# Reading the interface between a minibinder and a deaminase

Target, a CMP/dCMP-type deaminase domain-containing protein: MSEKYMLRALEISKSALPHCIPNPPVGCVLVKGNRVVSEGHTQAIGGNHAEVQALNAYEGSMDGVVAYVTLEPCSFVGRTPACANTLARSGIKHVVVALLDPDKRNSGKGIAILEQAGIKVDIGLCSHQVNGFLAQYLGKS

Starting binder, an 83-residue helical minibinder: SREELKEELDYYFYKFDRAANIVANTDNERIEELALKYLFILKKKVLKLAKEIGDEELYEEIKEEIKEIMKEAFREWKERKLQ

Modelled complex:
Amino acid sequence: MSEKYMLRALEISKSALPHCIPNPPVGCVLVKGNRVVSEGHTQAIGGNHAEVQALNAYEGSMDGVVAYVTLEPCSFVGRTPACANTLARSGIKHVVVALLDPDKRNSGKGIAILEQAGIKVDIGLCSHQVNGFLAQYLGKS
Amino acid sequence: SREELKEELDYYFYKFDRAANIVANTDNERIEELALKYLFILKKKVLKLAKEIGDEELYEEIKEEIKEIMKEAFREWKERKLQ
Repeated sequence: MSEKYMLRALEISKSALPHCIPNPPVGCVLVKGNRVVSEGHTQAIGGNHAEVQALNAYEGSMDGVVAYVTLEPCSFVGRTPACANTLARSGIKHVVVALLDPDKRNSGKGIAILEQAGIKVDIGLCSHQVNGFLAQYLGKS
Repeated sequence: SREELKEELDYYFYKFDRAANIVANTDNERIEELALKYLFILKKKVLKLAKEIGDEELYEEIKEEIKEIMKEAFREWKERKLQ
């Protein structure tokens, strides 16, 4: 795990503003062989989440791929599969999350989906830096 | 189905609550404008879903929750505008 990849995801997430509102500006990078191989950020309302954009843009094997995401993937199943489920089905084996979703409706549920799929999840990398940007777009809890 | 409506209600309420928190906290005019726009759109969507479920007690709970969330968000928003 390396902080530089999470800080890259944070930088990319800023490009989601203002069009992602009311969705939080989230960033995701996929890393393989010490190299960023794909990137994504929250699209305009109705569009893809950061994780889905990064996965859709990547055309390689998932072997050795690690996802770095600034916010816990969503667990909600609506008209489309939850972002956590999309990650779980991608073949990825390792996800690094900077910040848990503070909203009780999602908090821990995205992580649980990933772990139940056998994915290694590390939480907290660069959490202070990410929270410093992201908190204003999340709840106070 | 009723279960699908409840899942959809939870999803839109989650989005509504986030829009309210952005209104309360942002000092960026463009972001505030978007958050305010979607706050009212999401309020209507949440209330419509709650009514479609057909559980009057749930509907009244959701309606009261929305009222309290908006009251707090606009209180914080007004305080920032006066600073």

The site is built mostly from loops. Target I21, P22, I45 and Y137 offer largely nonpolar surface, target F76 presents an aromatic ring, and target D101, D103 and R105 form a charged loop. The target's tail, L138 to S141, offers backbone groups for hydrogen bonding. Binder helix 1 runs past F76, the charged loop and the tail, while helix 2 lies against the nonpolar surface.

All structures and binding effects described here are computed, and none has been measured. Each round mutates the best design so far, called the template.

## The rim and the nonpolar surface

In round 1, with K15D and E65W introduced, the binder's predicted affinity falls. Binder K15 grazes target N23 and I45, and D15 similarly grazes target P22 and N23. On helix 3, W65 gives up the faint contact that E65 has with target R105. Placing an acid beside a proline, or removing one near an arginine, could be costly, but such light contacts do not settle the cause.

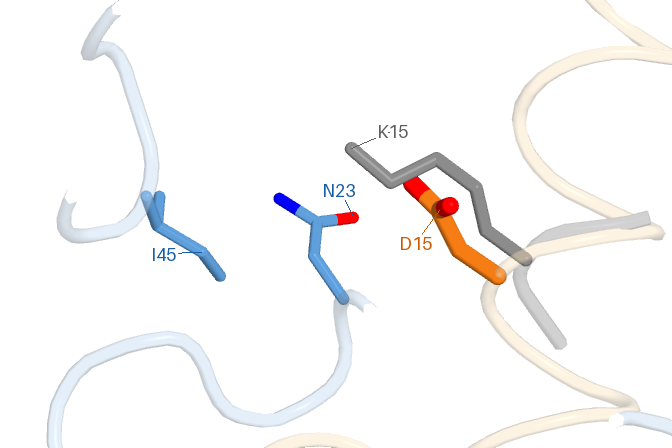
K15D is shown near target N23 and I45, with the old side chain in gray, the new one in orange and target residues in blue. Dashes in these pictures mark polar contacts in a single prediction; the text goes by what most predictions agree on, which may be fewer bonds.

In round 2, modelled binding after I31E and Y38W is on par with that of the template, which is kept. Binder I31 rests against target L17, I21 and Y137. E31 lets go of L17, keeps the others and adds a hydrogen bond to Y137, plausibly an even trade. Binder W38 covers target P22 and I45 as the tyrosine does.

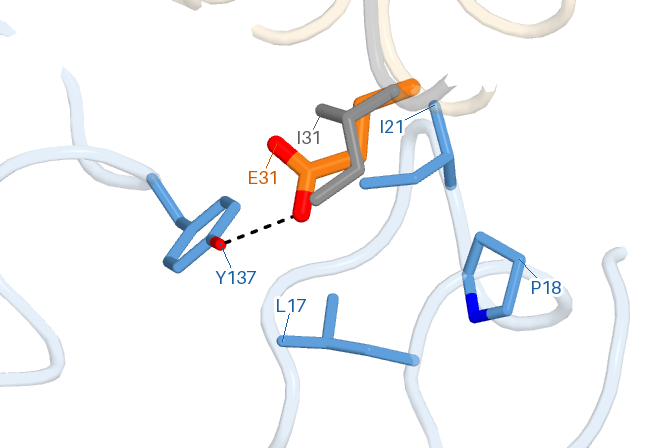
I31E is shown with target L17, P18, I21 and Y137.

Round 3 combines F13T, Y38M and E65M, a set worth a look because it impairs predicted binding. Binder M38 still touches target P22 but loses I45, and positions 13 and 65 both lose their light contact with target R105. A flexible methionine may cover the nonpolar surface less well than a ring, although any of the three mutations could be responsible.

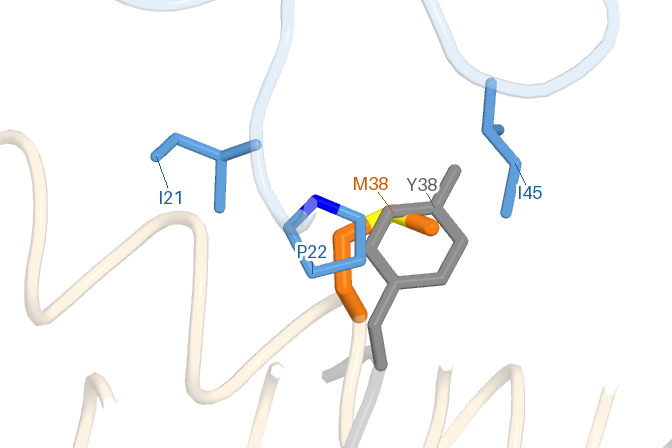
Y38M is shown with target I21, P22 and I45.

## The charged loop and its surroundings

As a variant of the template, Y14Q in round 4 is predicted to be a stronger binder. On helix 1, Y14 lies against target F76, D103, R105 and N106 and hydrogen-bonds to D101. The smaller Q14 keeps contact with F76 and D103 and hydrogen-bonds to both D101 and D103, as suits an amide facing carboxylates.

Nearby, binder D10 gains a salt bridge to target R105, and binder D17 trades its closeness to the like-charged target D103 for contacts with the tail. These gains may outweigh some packing lost at target P22 and N23. Y14Q joins the template.

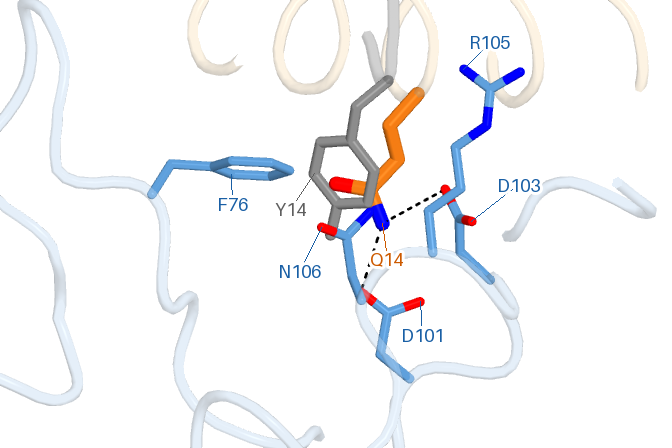
Y14Q is shown with target F76, D101, D103, R105 and N106.

Round 5 introduces E8F and Y38R, and computed affinity drops. Binder E8 forms a salt bridge with target R79, which F8 exchanges for packing against target F76 and G78. Binder R38 still reaches target P22 and I45, but brings a charge to nonpolar partners. Either the lost bridge or the poorly matched charge could explain the drop.

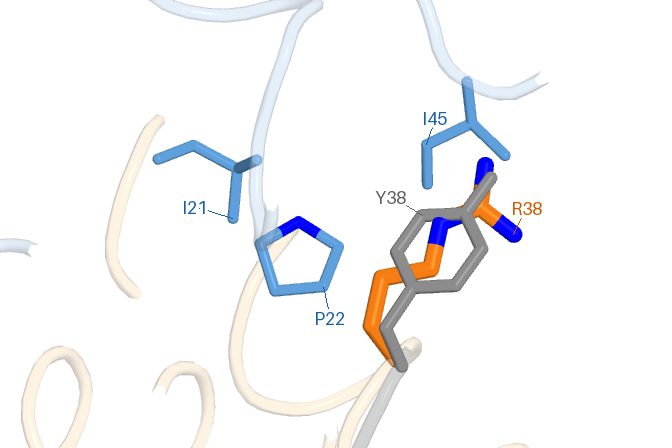
Y38R is shown with target I21, P22 and I45.

In round 6, predicted binding after Y11E, K15L and R18N is better than the template's. Binder E11 stays against target F76, as Y11 does. L15 replaces the lysine's hydrogen bond to target N23 with packing against target P22 and N23. N18 gives up the arginine's contact with target P24 and salt bridge to D101, stays against target L138, and hydrogen-bonds to the backbone of target P22 and G139.

Binder E7 also gains a hydrogen bond to the backbone of target V77. Shorter, neutral side chains may fit positions 15 and 18 better, though no single mutation can take the credit. All three are carried forward.

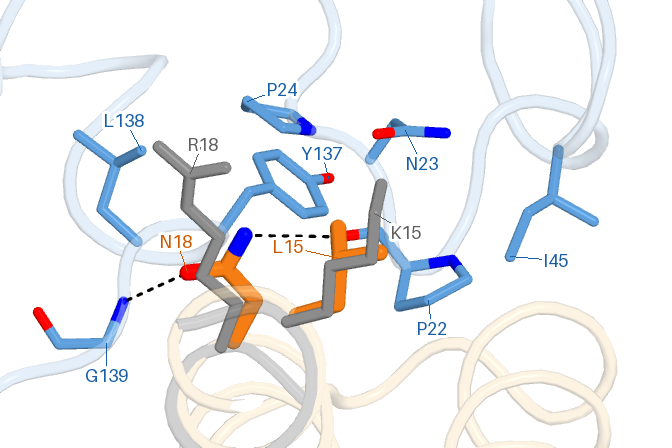
R18N and K15L are shown with target P22, N23, P24, I45, Y137, L138 and G139.

## Helix 2 and the target's tail

The pair R30Y and I31Y in round 7 deserves attention because it weakens modelled binding. Binder position 30 touches target P18 before and after, and position 31 keeps target L17, P18, I21 and Y137. The unchanged partners leave the loss unexplained, but notice that the added rings reach nothing new.

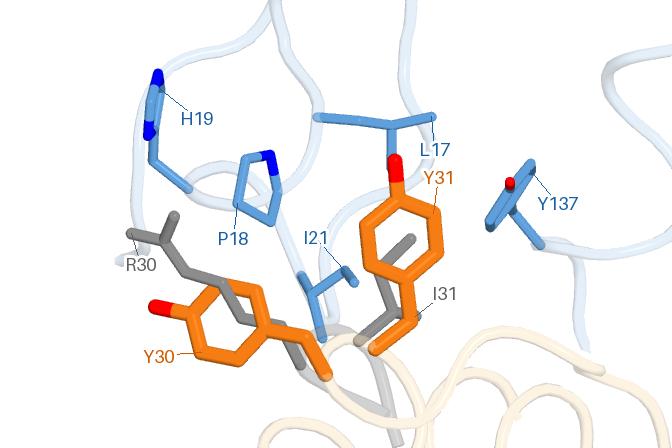
I31Y and R30Y are shown with target L17, P18, H19, I21 and Y137.

In round 8, Y38W alone is expected to make an equally effective binder. W38 retains the tyrosine's packing against target P22 and I45 and adds a hydrogen bond to the backbone of target I21. An interface hydrogen bond usually replaces one to water, which may be why this one brings no clear benefit. The template keeps Y38.

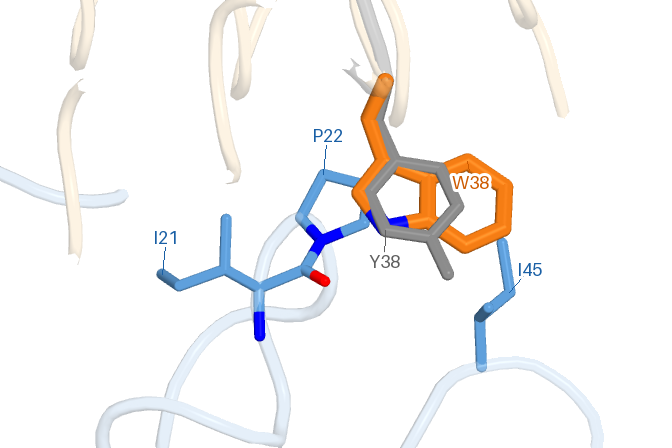
Y38W is shown with target I21, P22 and I45.

With N21G introduced in round 9, predicted affinity falls. Binder N21, on helix 1, hydrogen-bonds to the backbone of target A135, Q136 and L138 and lies against L138 and K140. Glycine leaves only a glancing contact with Q136. The lost network is the likely cause, and glycine's tendency to loosen a helix may add to it.

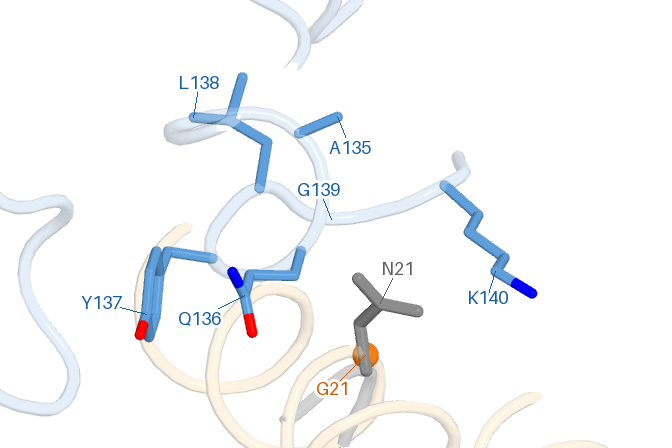
N21G is shown with target A135, Q136, Y137, L138, G139 and K140.

In round 10, computed binding after A35L and L42W is far worse than the template's. On helix 2, A35 just brushes target I21, and L42 rests on target P22. The variant cannot be placed reliably on the target, so its contacts are unknown. Both mutations add bulk, which suggests crowding.

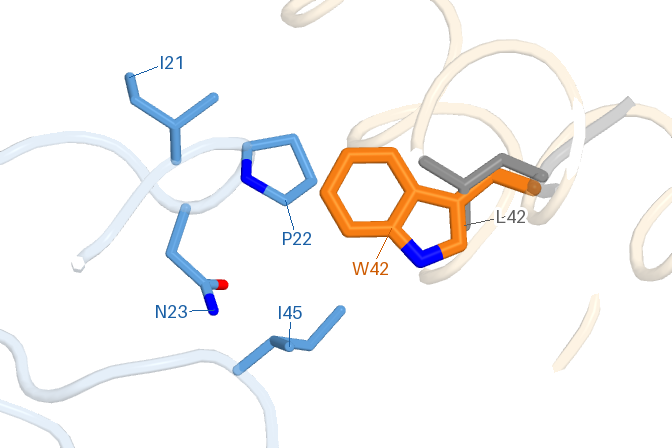
L42W is overlaid on the template's pose, with target I21, P22, N23 and I45.

## Along helix 1 and across to helix 2

Round 11 tries E4D, which is instructive because it leaves predicted binding about where it is. Binder E4, near the start of helix 1, only skims target V77, and the shorter D4 has no lasting contact. This peripheral position appears to contribute little, and the template is unchanged.

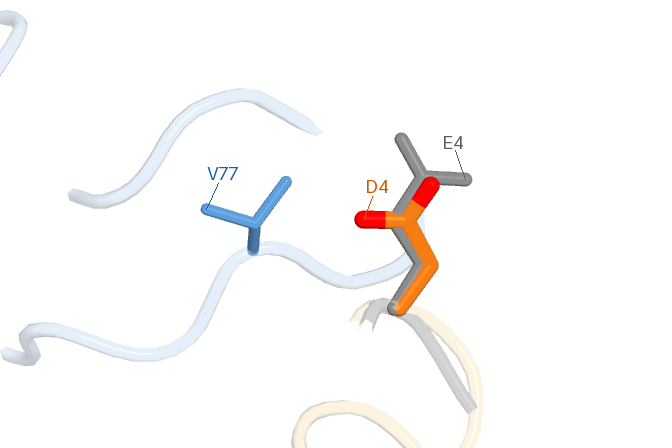
E4D is shown with target V77.

The round 12 variant, with N18D, Y38A and I69F, is predicted to be a far weaker binder. In the template, N18 bonds to the backbone of target P22 and G139, Y38 covers target P22 and I45, and I69 on helix 3 grazes target S141. The variant yields no trustworthy bound structure, so we can only infer. Aspartate lacks asparagine's hydrogen-bond donor, alanine removes the ring, and phenylalanine adds bulk, and their effects cannot be separated.

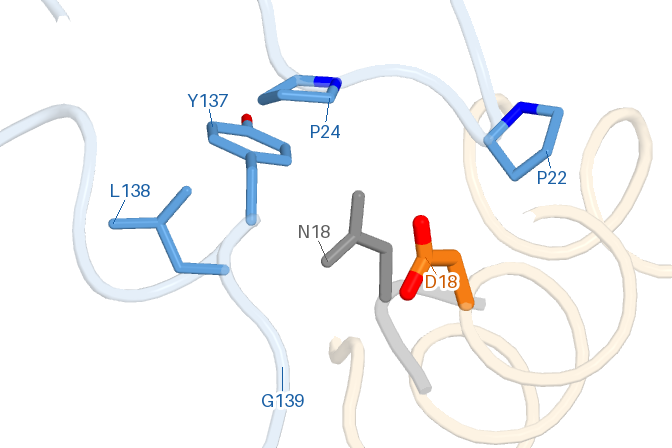
N18D is shown with target P22, P24, Y137, L138 and G139.

With F13Y introduced in round 13, modelled affinity holds steady. Either ring lies against target R105, and the added hydroxyl finds no new partner. Binder E65 loses its salt bridge to that arginine without an evident net cost. F13 stays in the template.

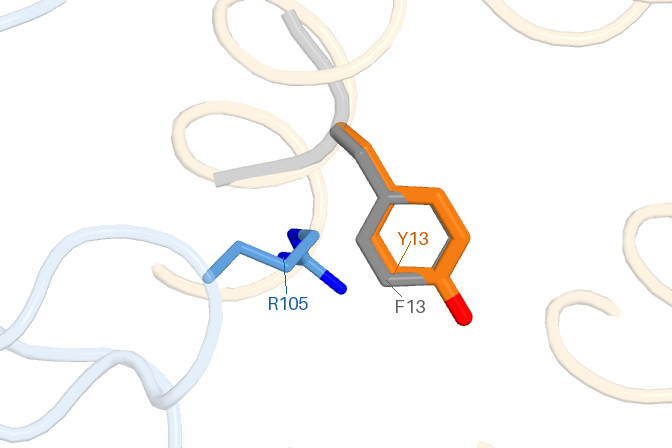
F13Y is shown with target R105.

In round 14, predicted binding after Q14E and N18V is worse than the template's. Binder E14 loses the glutamine's contact with target F76 and its hydrogen bonds to target D101 and D103. It bonds to target N106 instead, but sets a negative charge beside both aspartates. Binder V18 still touches target L138, but cannot make the asparagine's backbone bonds.

Binder E7 loses its bond to target V77, and binder E8 and D10 also shift contacts. Charge repulsion and lost hydrogen bonds are both plausible causes.

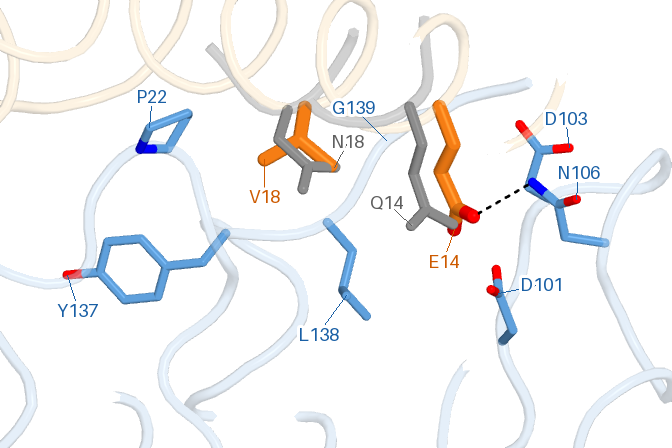
Q14E and N18V are shown with target P22, D101, D103, N106, Y137, L138 and G139.

As a variant of the template, Q14Y with I31E in round 15 is a stronger predicted binder. The restored Y14 gives up the hydrogen bond to target D103, keeps the one to D101, and spreads across target P24, F76, D101 and D103. Binder E31 loses the isoleucine's contacts with target L17 and P18, stays against I21 and Y137, and hydrogen-bonds to Y137. Binder D17 again sits near the like-charged target D103. Both mutations are carried forward.

Compare round 4, where removing this tyrosine helps, and round 2, where I31E is part of a neutral pair. Binder positions 11, 15 and 18 have changed since then, and replacing R18 may have freed target P24 for the ring. That is an inference, since neither mutation is tested alone here.

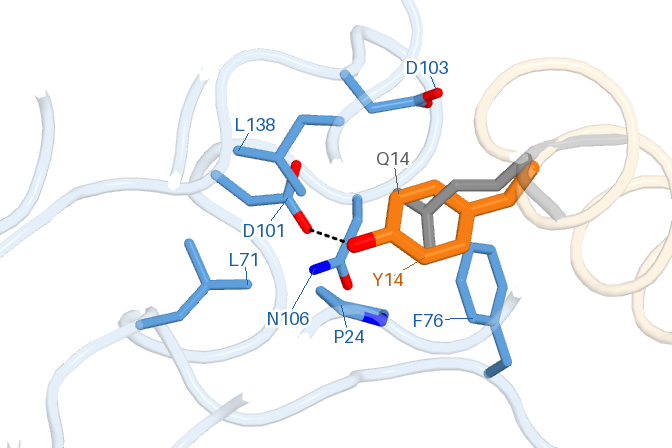
Q14Y is shown with target P24, L71, F76, D101, D103, N106 and L138.

Round 16 revisits Y38W, worth a look because it scarcely moves computed binding on this template either. W38 covers target P22 and I45 as Y38 does, this time without the backbone hydrogen bond. Either ring seems to serve, and Y38 remains.

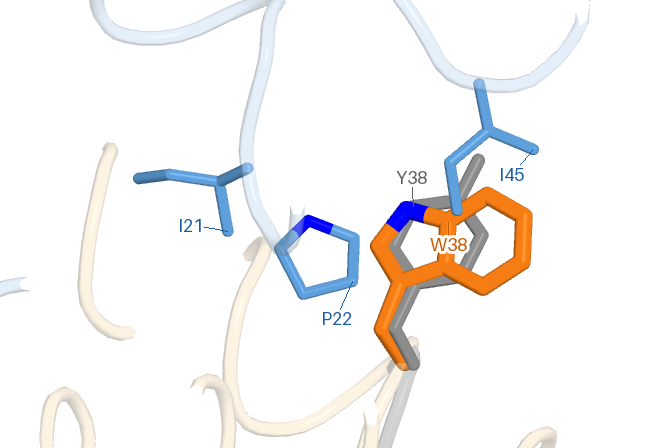
Y38W is shown beside target I21, P22 and I45.

## The whole interface

The best design comes from round 15 and differs from the start by Y11E, K15L, R18N and I31E. It is predicted to bind far better than the starting binder, and its interface is modelled with confidence.

Final binder: SREELKEELDEYFYLFDNAANIVANTDNEREEELALKYLFILKKKVLKLAKEIGDEELYEEIKEEIKEIMKEAFREWKERKLQ

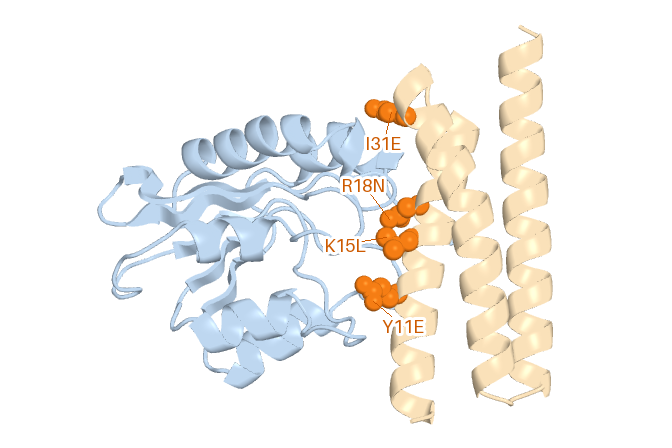
The final complex is shown with the target in pale blue, the binder in pale orange and the side chains that differ from the start as orange spheres.

On binder helix 1, the predictions favor small amides that hydrogen-bond to the target's backbone: N21, supported by a single mutation, and N18, supported only by combinations. Position 14 suits an uncharged hydrogen-bond donor facing target D101, either tyrosine or glutamine depending on its neighbors. L15 against target P22 and N23, and E11 against target F76, belong to the favored combination.

On binder helix 2, they favor an aromatic ring at position 38 over target P22 and I45, with leucines retained at 34 and 42. Position 31 accepts isoleucine, or a glutamate that bonds to target Y137.

The predictions argue against glycine at binder position 21. Less certainly, because these mutations come in groups, they also discourage an acid at 14, 15 or 18, valine at 18, a nonaromatic residue at 38, tyrosines at 30 and 31, and extra bulk at 35 and 42.